# Mutating a minibinder against a Bacteroidota FCP1 homology domain

The target was an FCP1 homology domain-containing protein from Bacteroidota.

Target sequence: MKILLDIDGVMIPARPWQSYQIGADGFGMFSELSINCLNEIINSSDKPEIVLTTSHKHSFTIKQWSNIFQNRKITKTKINKLNTNNLNTSRIDEIRSWYLKNQNENFIIIDDDKSLNALDTSFKNDHLILTKPTIGLNKTATEEAISKIKHLLAVNEY

Starting binder: NEEEEYSEEEQSRLADEQLRLLEEAIRKLLAERRGVSGESEEGRARRQILLNMIDFLAKMYLKVAGIYNPDAEDEILEEKRRAMRQ

In silico complex, binder last:
Amino acid sequence: MKILLDIDGVMIPARPWQSYQIGADGFGMFSELSINCLNEIINSSDKPEIVLTTSHKHSFTIKQWSNIFQNRKITKTKINKLNTNNLNTSRIDEIRSWYLKNQNENFIIIDDDKSLNALDTSFKNDHLILTKPTIGLNKTATEEAISKIKHLLAVNEY
Amino acid sequence: NEEEEYSEEEQSRLADEQLRLLEEAIRKLLAERRGVSGESEEGRARRQILLNMIDFLAKMYLKVAGIYNPDAEDEILEEKRRAMRQ
């Protein structure tokens, strides 16, 4: 299961009533709720692989991203990121381009970008979990993600 | 429920305060980074960590401003464009 994961507004809510904490690795700390939620999604996935879509993805190598996630107790997954050759591309076009190259993959998308509502309805229903940026990844979004994972895995048993 | 605790007006005021705190934190990190020598491998590594922290805070500033204060976001983007032309 590939998990196309954004960070800002997903793992790190944009909340005006909290302060942001920065880890020794130079990146923002994730919310405790979002860490627990993502680990639940990972534990429901076959061969989990995070594919980072975040605007921060080019600030760190894959090895550094793996360390950043490990420092936040997210260890039971491969870490990858979108291809750097897609410079100056909108989020929706990045996802479409990735999908054209990965049509045989089981995947979900966890993102807060409302422009993703322009994706086809059937594609959104199968793959997209859209978070509210002030809340991020929560229990409701997690239940939606796990339901999509179970559906995708059941369809591919043939 | 944290959102039920705050009215829209209170959330807007808290966002304005958070934007000020983010700006202040960025200025402090920039000042710290100017004080670290780039002549050693340790100094270069520290300067890069500080730059990554600054980039994180700046992107969070833009996300909060985009939700709660879109005029402030536009002003920051315009100032950034002006600075890039110099």

Every structure and binding outcome here came from computation rather than experiment.

## Round 1

For p.Glu3Ser/p.Gln18Glu/p.Leu22Ala, the predicted effect on binding was unfavorable. In the binder's N-terminal loop, Ser3 kept a hydrogen bond to target Thr134 but could not replace glutamate's salt bridge with target Lys132. In helix 1, Glu18 lost the hydrogen bonds to the target backbone, plausibly because a carboxylate cannot donate them as an amide does. The smaller Ala22 fell away from target Tyr20. The starting binder remained the template.

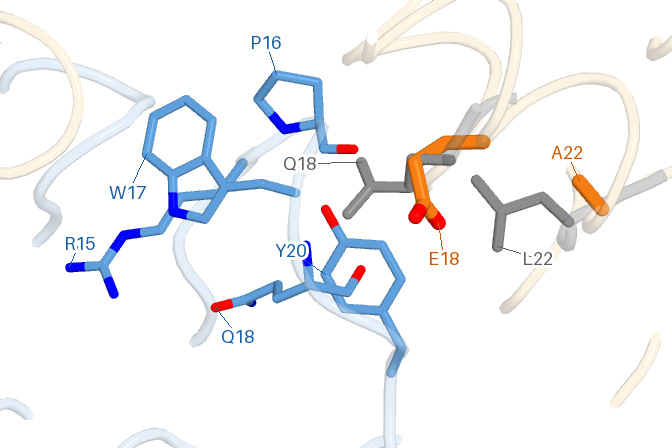
Close-up of p.Gln18Glu/p.Leu22Ala with target Arg15, Pro16, Trp17, Gln18 and Tyr20, showing old side chains in gray, new ones in orange and target residues in blue. Here and below, any dashes link polar atoms that lie close in one sampled model; the text goes by what most predictions agree on, which may be fewer bonds.

## Round 2

The p.Leu22Thr/p.Tyr68Val variant was predicted to bind far less tightly than the template. Binder Tyr68, in helix 2, had rested against target Pro16 and Thr134. Valine reached neither, and Thr22 lost target Tyr20. The binder's N-terminal salt bridges also disappeared. Both replacements were probably too short, and neither was kept.

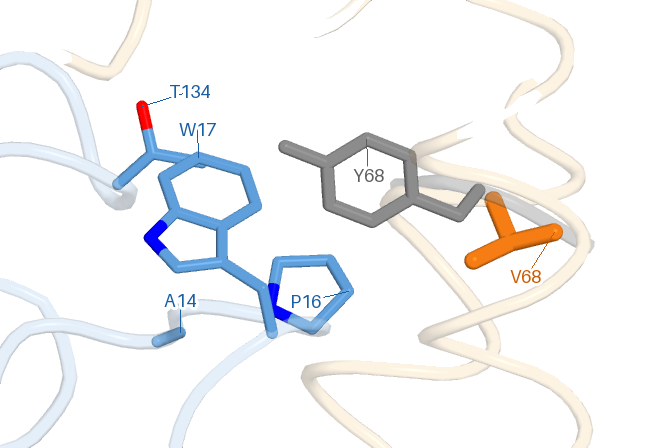
Close-up of p.Tyr68Val with target Ala14, Pro16, Trp17 and Thr134.

## Round 3

Once p.Leu14Gly/p.Lys63Pro/p.Tyr68Arg was introduced, the modelled interaction weakened sharply. Binder Leu14 had covered target Pro16 and Trp17, whereas glycine only grazed Pro16. Pro63 forfeited lysine's salt bridge with target Asp112, and Arg68 found no stable partner. The binder also shifted position. Glycine and proline both tend to destabilize helices, which may have added to the damage. The template stood.

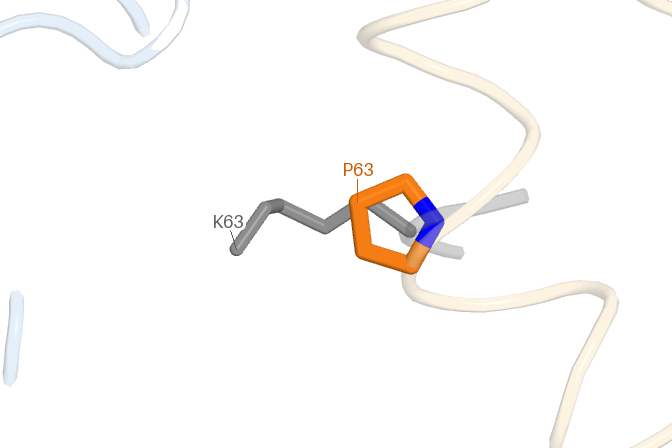
Close-up of p.Lys63Pro with the old binder laid onto the new pose and no target residue near enough to draw.

## Round 4

Introducing p.Ile49Leu/p.Val64Ile gave a predicted improvement in binding. Both positions lay in the binder's helix 2. Leu49, like isoleucine, only brushed the target loop around Ala24 and Gly26. Ile64 kept valine's contact with target Ala14 and reached Tyr20 as well. That extra nonpolar packing was a plausible source of the gain, though neither mutation was tested alone. The pair became the new template.

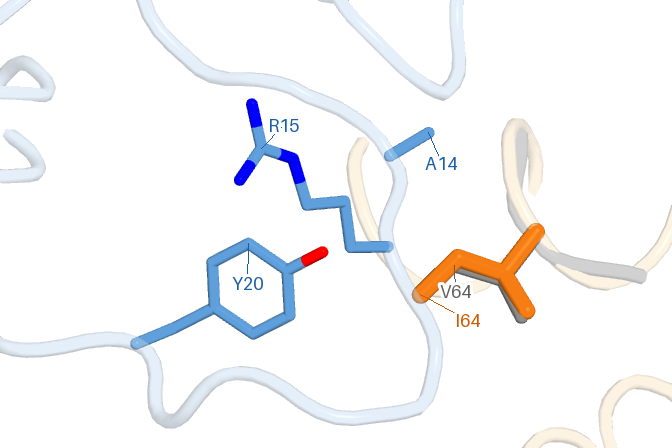
Close-up of p.Val64Ile with target Ala14, Arg15 and Tyr20.

## Round 5

With p.Leu14Met/p.Leu22Ile/p.Tyr68Ser, the complex was expected to form less readily. Binder Met14 preserved the packing on target Pro16 and Trp17, but Ile22 lost a faint contact with target Tyr20, and Ser68 lost Pro16. Removing the tyrosine ring again looked costly, since aromatic faces stack well on proline. The mutations were dropped.

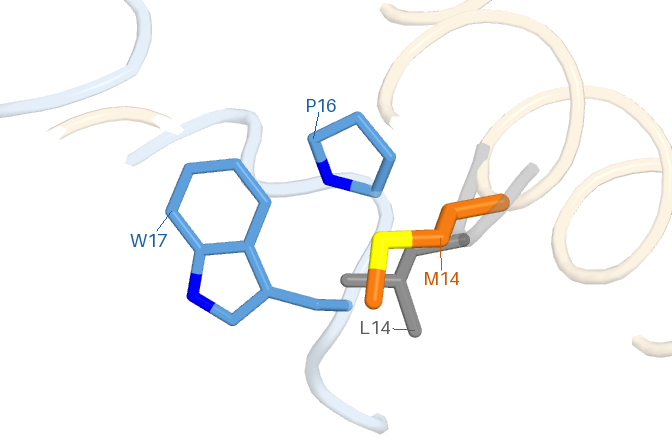
Close-up of p.Leu14Met with target Pro16 and Trp17.

## Round 6

For p.Glu3Lys/p.Leu49Glu, the prediction was essentially no effect. Binder Lys3 gave up glutamate's contact with target Trp17, while Glu49 merely skimmed target Ala24. Tolerance of both charge changes suggested that these positions contributed little in this template, which was retained.

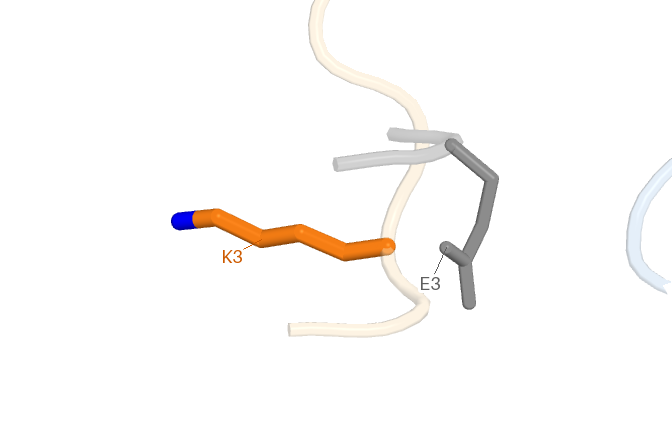
Close-up of p.Glu3Lys with the old binder laid onto the new pose and no target residue near enough to draw.

## Round 7

The p.Leu14Val/p.Lys59Arg variant was predicted to bind less tightly than the template. Binder Val14 still met target Pro16 and Trp17. In helix 2, Arg59 stayed against target Ser55 and His56 but lost lysine's hydrogen bond to the Ser55 backbone. That loss, or valine's smaller size and poorer helix propensity, could have been responsible. Neither mutation was kept.

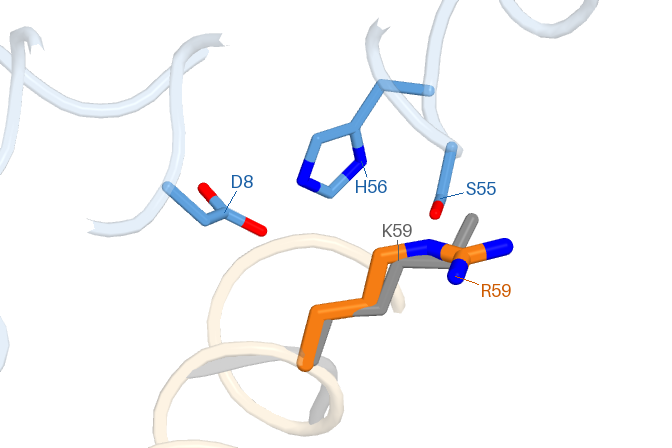
Close-up of p.Lys59Arg with target Asp8, Ser55 and His56.

## Round 8

After p.Leu14Met/p.Ile64Lys, the modelled interaction persisted about unaltered. Binder Met14 again covered leucine's partners. Lys64 left target Ala14, but it still lay along Tyr20 and hydrogen-bonded to the backbone of target Arg15 and Pro16. Its long hydrocarbon stem and donor tip apparently made a fair substitute for isoleucine. The template did not change.

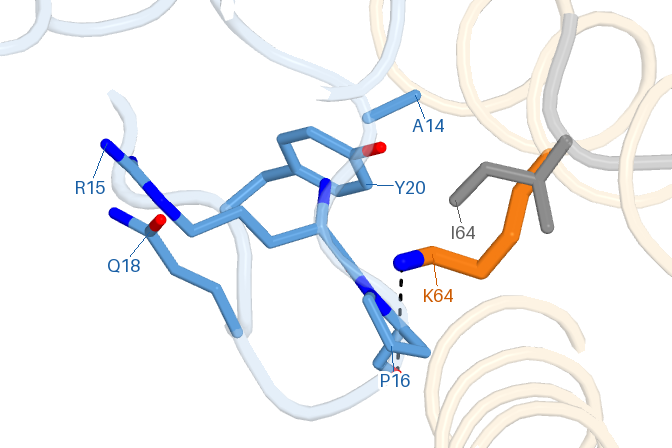
Close-up of p.Ile64Lys with target Ala14, Arg15, Pro16, Gln18 and Tyr20.

## Round 9

Introducing p.Leu21Glu/p.Lys59Phe/p.Met60Asn produced no real shift in predicted binding. Binder Glu21 gained just a glancing contact with target Ser19. Phe59 traded the backbone hydrogen bond for added packing on target Asp8. Nearby in helix 2, Met60 had nestled against target Ile12, Ala14 and Tyr20; asparagine kept only Tyr20 but hydrogen-bonded to Asp8. Gains and losses may have cancelled, and the template stayed.

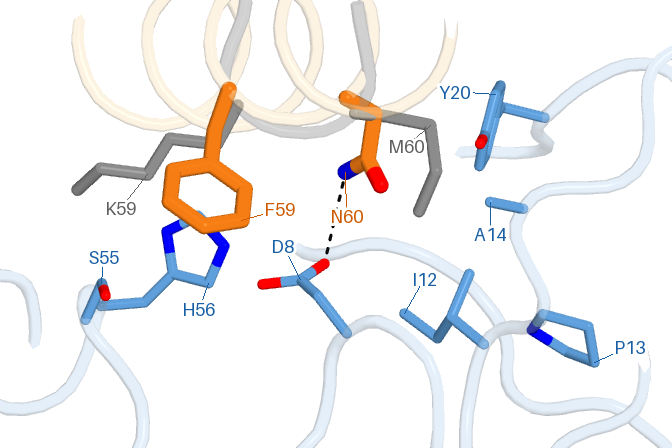
Close-up of p.Met60Asn/p.Lys59Phe with target Asp8, Ile12, Ala14, Tyr20, Ser55 and His56.

## Round 10

With p.Gln18Leu/p.Met60Tyr, the complex was expected to form far less readily. No reliable binding position emerged, so the new contacts could not be read. Leucine could not supply binder Gln18's hydrogen bonds to the target backbone, and tyrosine may have been too bulky for methionine's site beside target Ile12 and Ala14. Both were discarded.

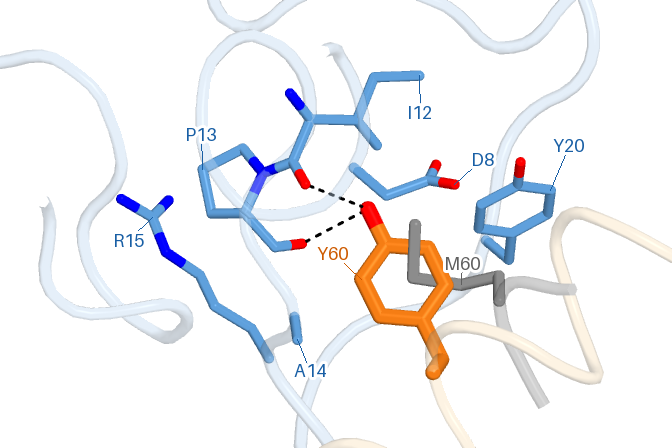
Close-up of p.Met60Tyr with target Asp8, Ile12, Ala14, Arg15 and Tyr20.

## Round 11

For p.Leu14Val/p.Ala15Asp/p.Asp55His, the predicted effect was strongly unfavorable. Binder Val14 held target Pro16 but lost Trp17, as did binder Gln11. Asp15 put a charge where alanine had met the nonpolar proline ring, probably a poor match. In helix 2, His55 lost aspartate's hydrogen bond to target His56. The template was unchanged.

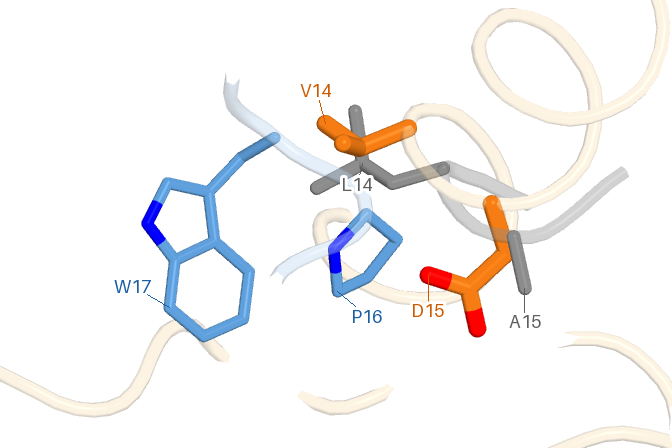
Close-up of p.Leu14Val/p.Ala15Asp with target Pro16 and Trp17.

## Round 12

The p.Tyr6Leu/p.Leu14Glu/p.Leu49Ile variant was predicted to bind less tightly than the template and was set aside. Binder Leu6 still touched target Trp17, Glu14 still touched Pro16 and Trp17, and Ile49 remained marginal. The contacts alone did not explain the decline, though losing an aromatic partner for tryptophan and placing a carboxylate against it could both have hurt.

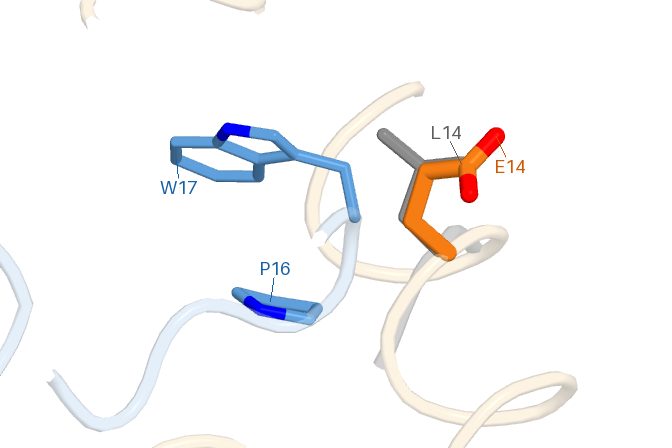
Close-up of p.Leu14Glu with target Pro16 and Trp17.

## Round 13

Once p.Glu3Asp/p.Tyr68Leu was introduced, the modelled interaction weakened greatly. Binder Asp3 exchanged packing on target Trp17 for a salt bridge with target Arg15. Leu68 lost target Pro16, suggesting that hydrophobicity could not replace tyrosine's reach and flat ring. Binder Gln18 also lost its hydrogen bond to the Pro16 backbone. The template held.

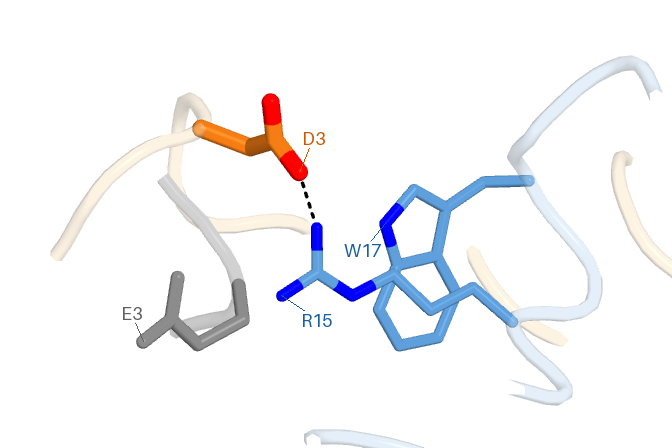
Close-up of p.Glu3Asp with target Arg15 and Trp17, the old binder laid onto the new pose.

## Round 14

Introducing p.Glu5Pro/p.Asp55Glu/p.Met60Gln gave an improvement in predicted binding. Binder Pro5 packed on target Trp17, where glutamate had made no lasting contact. Its neighbor Glu4 gained a salt bridge with target Lys132 and a hydrogen bond to Thr134, perhaps because proline stiffened the loop. Glu55 lost the bond to target His56. Gln60, like asparagine earlier, gave up target Ile12 and Ala14, kept Tyr20 and hydrogen-bonded to Asp8. The credit could not be divided, and all three entered the template.

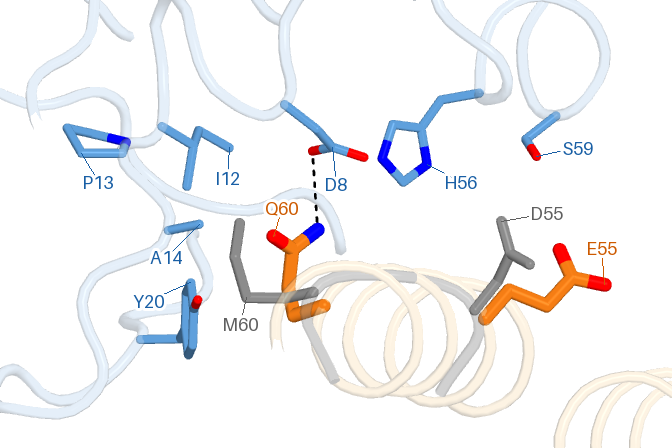
Close-up of p.Met60Gln/p.Asp55Glu with target Asp8, Ile12, Ala14, Tyr20, His56 and Ser59.

## Round 15

With p.Glu3Ser/p.Pro5Ile/p.Ile64Asp, the complex was expected to form less readily. Binder Ser3 touched target Trp17 instead of Ile135 and Asn138, Ile5 lost Trp17, and Glu4 lost its new polar contacts. Asp64 hydrogen-bonded to target Tyr20 but abandoned Ala14 and Pro16. Unlike lysine, aspartate offered little hydrocarbon and no donor for the target backbone, which may have mattered. None was carried forward.

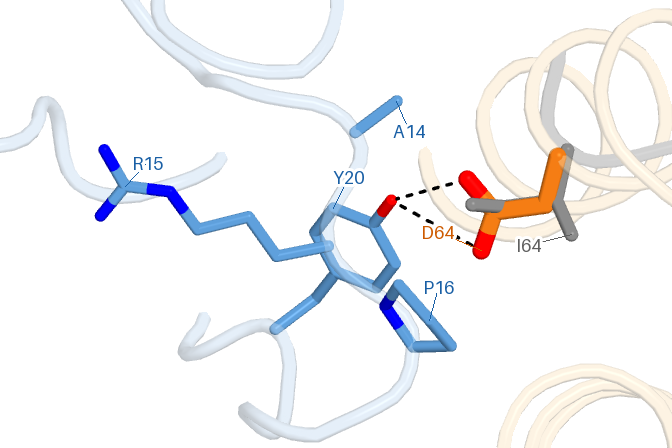
Close-up of p.Ile64Asp with target Ala14, Arg15, Pro16 and Tyr20.

## Round 16

For p.Gln18Asn/p.Leu49Met/p.Phe56Glu, the predicted effect was unfavorable. Binder Asn18 still bonded to the target backbone but left Tyr20, and Met49 packed on target Asp25. Phe56, in helix 2, had filled a site formed by target Ile12, Tyr20, Ile22, Phe27 and Gly28. Glutamate hydrogen-bonded to Tyr20 and the Gly28 backbone but lost Ile12, and binder Gln60 lost its bond to target Asp8. The new bonds probably did not repay putting a charge in so nonpolar a site. The template stayed.

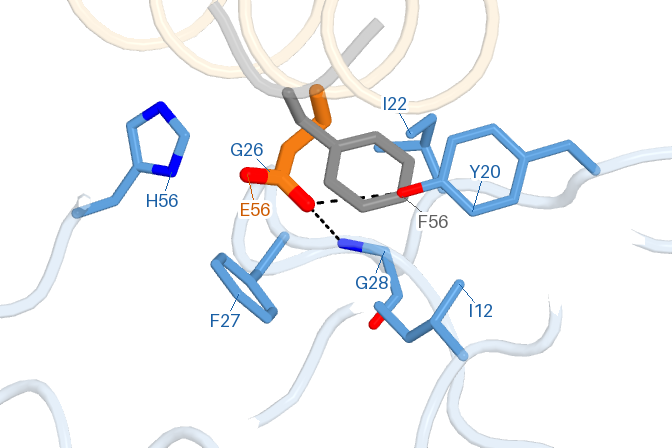
Close-up of p.Phe56Glu with target Ile12, Tyr20, Ile22, Phe27 and Gly28.

## What the predictions favored

The best design came from round 14 and carried p.Glu5Pro/p.Ile49Leu/p.Asp55Glu/p.Met60Gln/p.Val64Ile. It was predicted to bind better than the start, with a confidently modelled interface.

Final binder: NEEEPYSEEEQSRLADEQLRLLEEAIRKLLAERRGVSGESEEGRARRQLLLNMIEFLAKQYLKIAGIYNPDAEDEILEEKRRAMRQ

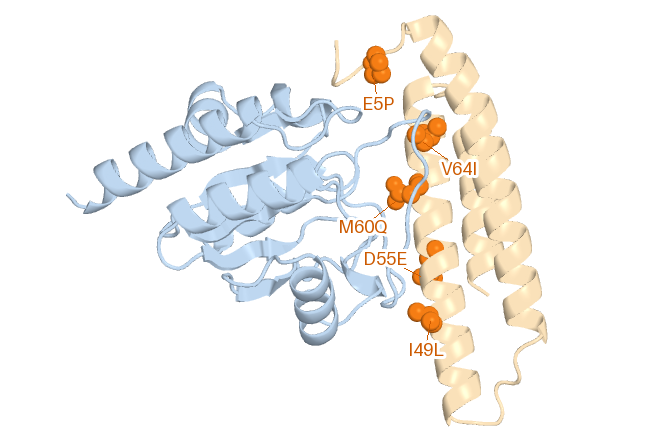
The whole final complex, with the target in pale blue, the binder in pale orange and side chains that differ from the start as orange spheres.

Most mutations came in groups, so these preferences were inferred. The predictions favored nonpolar cover for target Pro16 and Trp17: proline at binder position 5, tyrosine at 6 and 68, leucine or possibly methionine at 14, and alanine at 15. Around target Ile12, Ala14, Tyr20 and Ile22, they favored phenylalanine at 56 and isoleucine at 64, where lysine was also tolerated.

The favored polar groups each had a partner: binder Gln18 with the target backbone, Gln60 with target Asp8, Lys63 with target Asp112, and Glu4 with target Lys132. The choices to avoid were replacing binder Tyr68, shrinking Leu14 or Leu22, putting a bulky ring at 60 or proline at 63, and placing acidic side chains at 14, 15, 18, 56 or 64.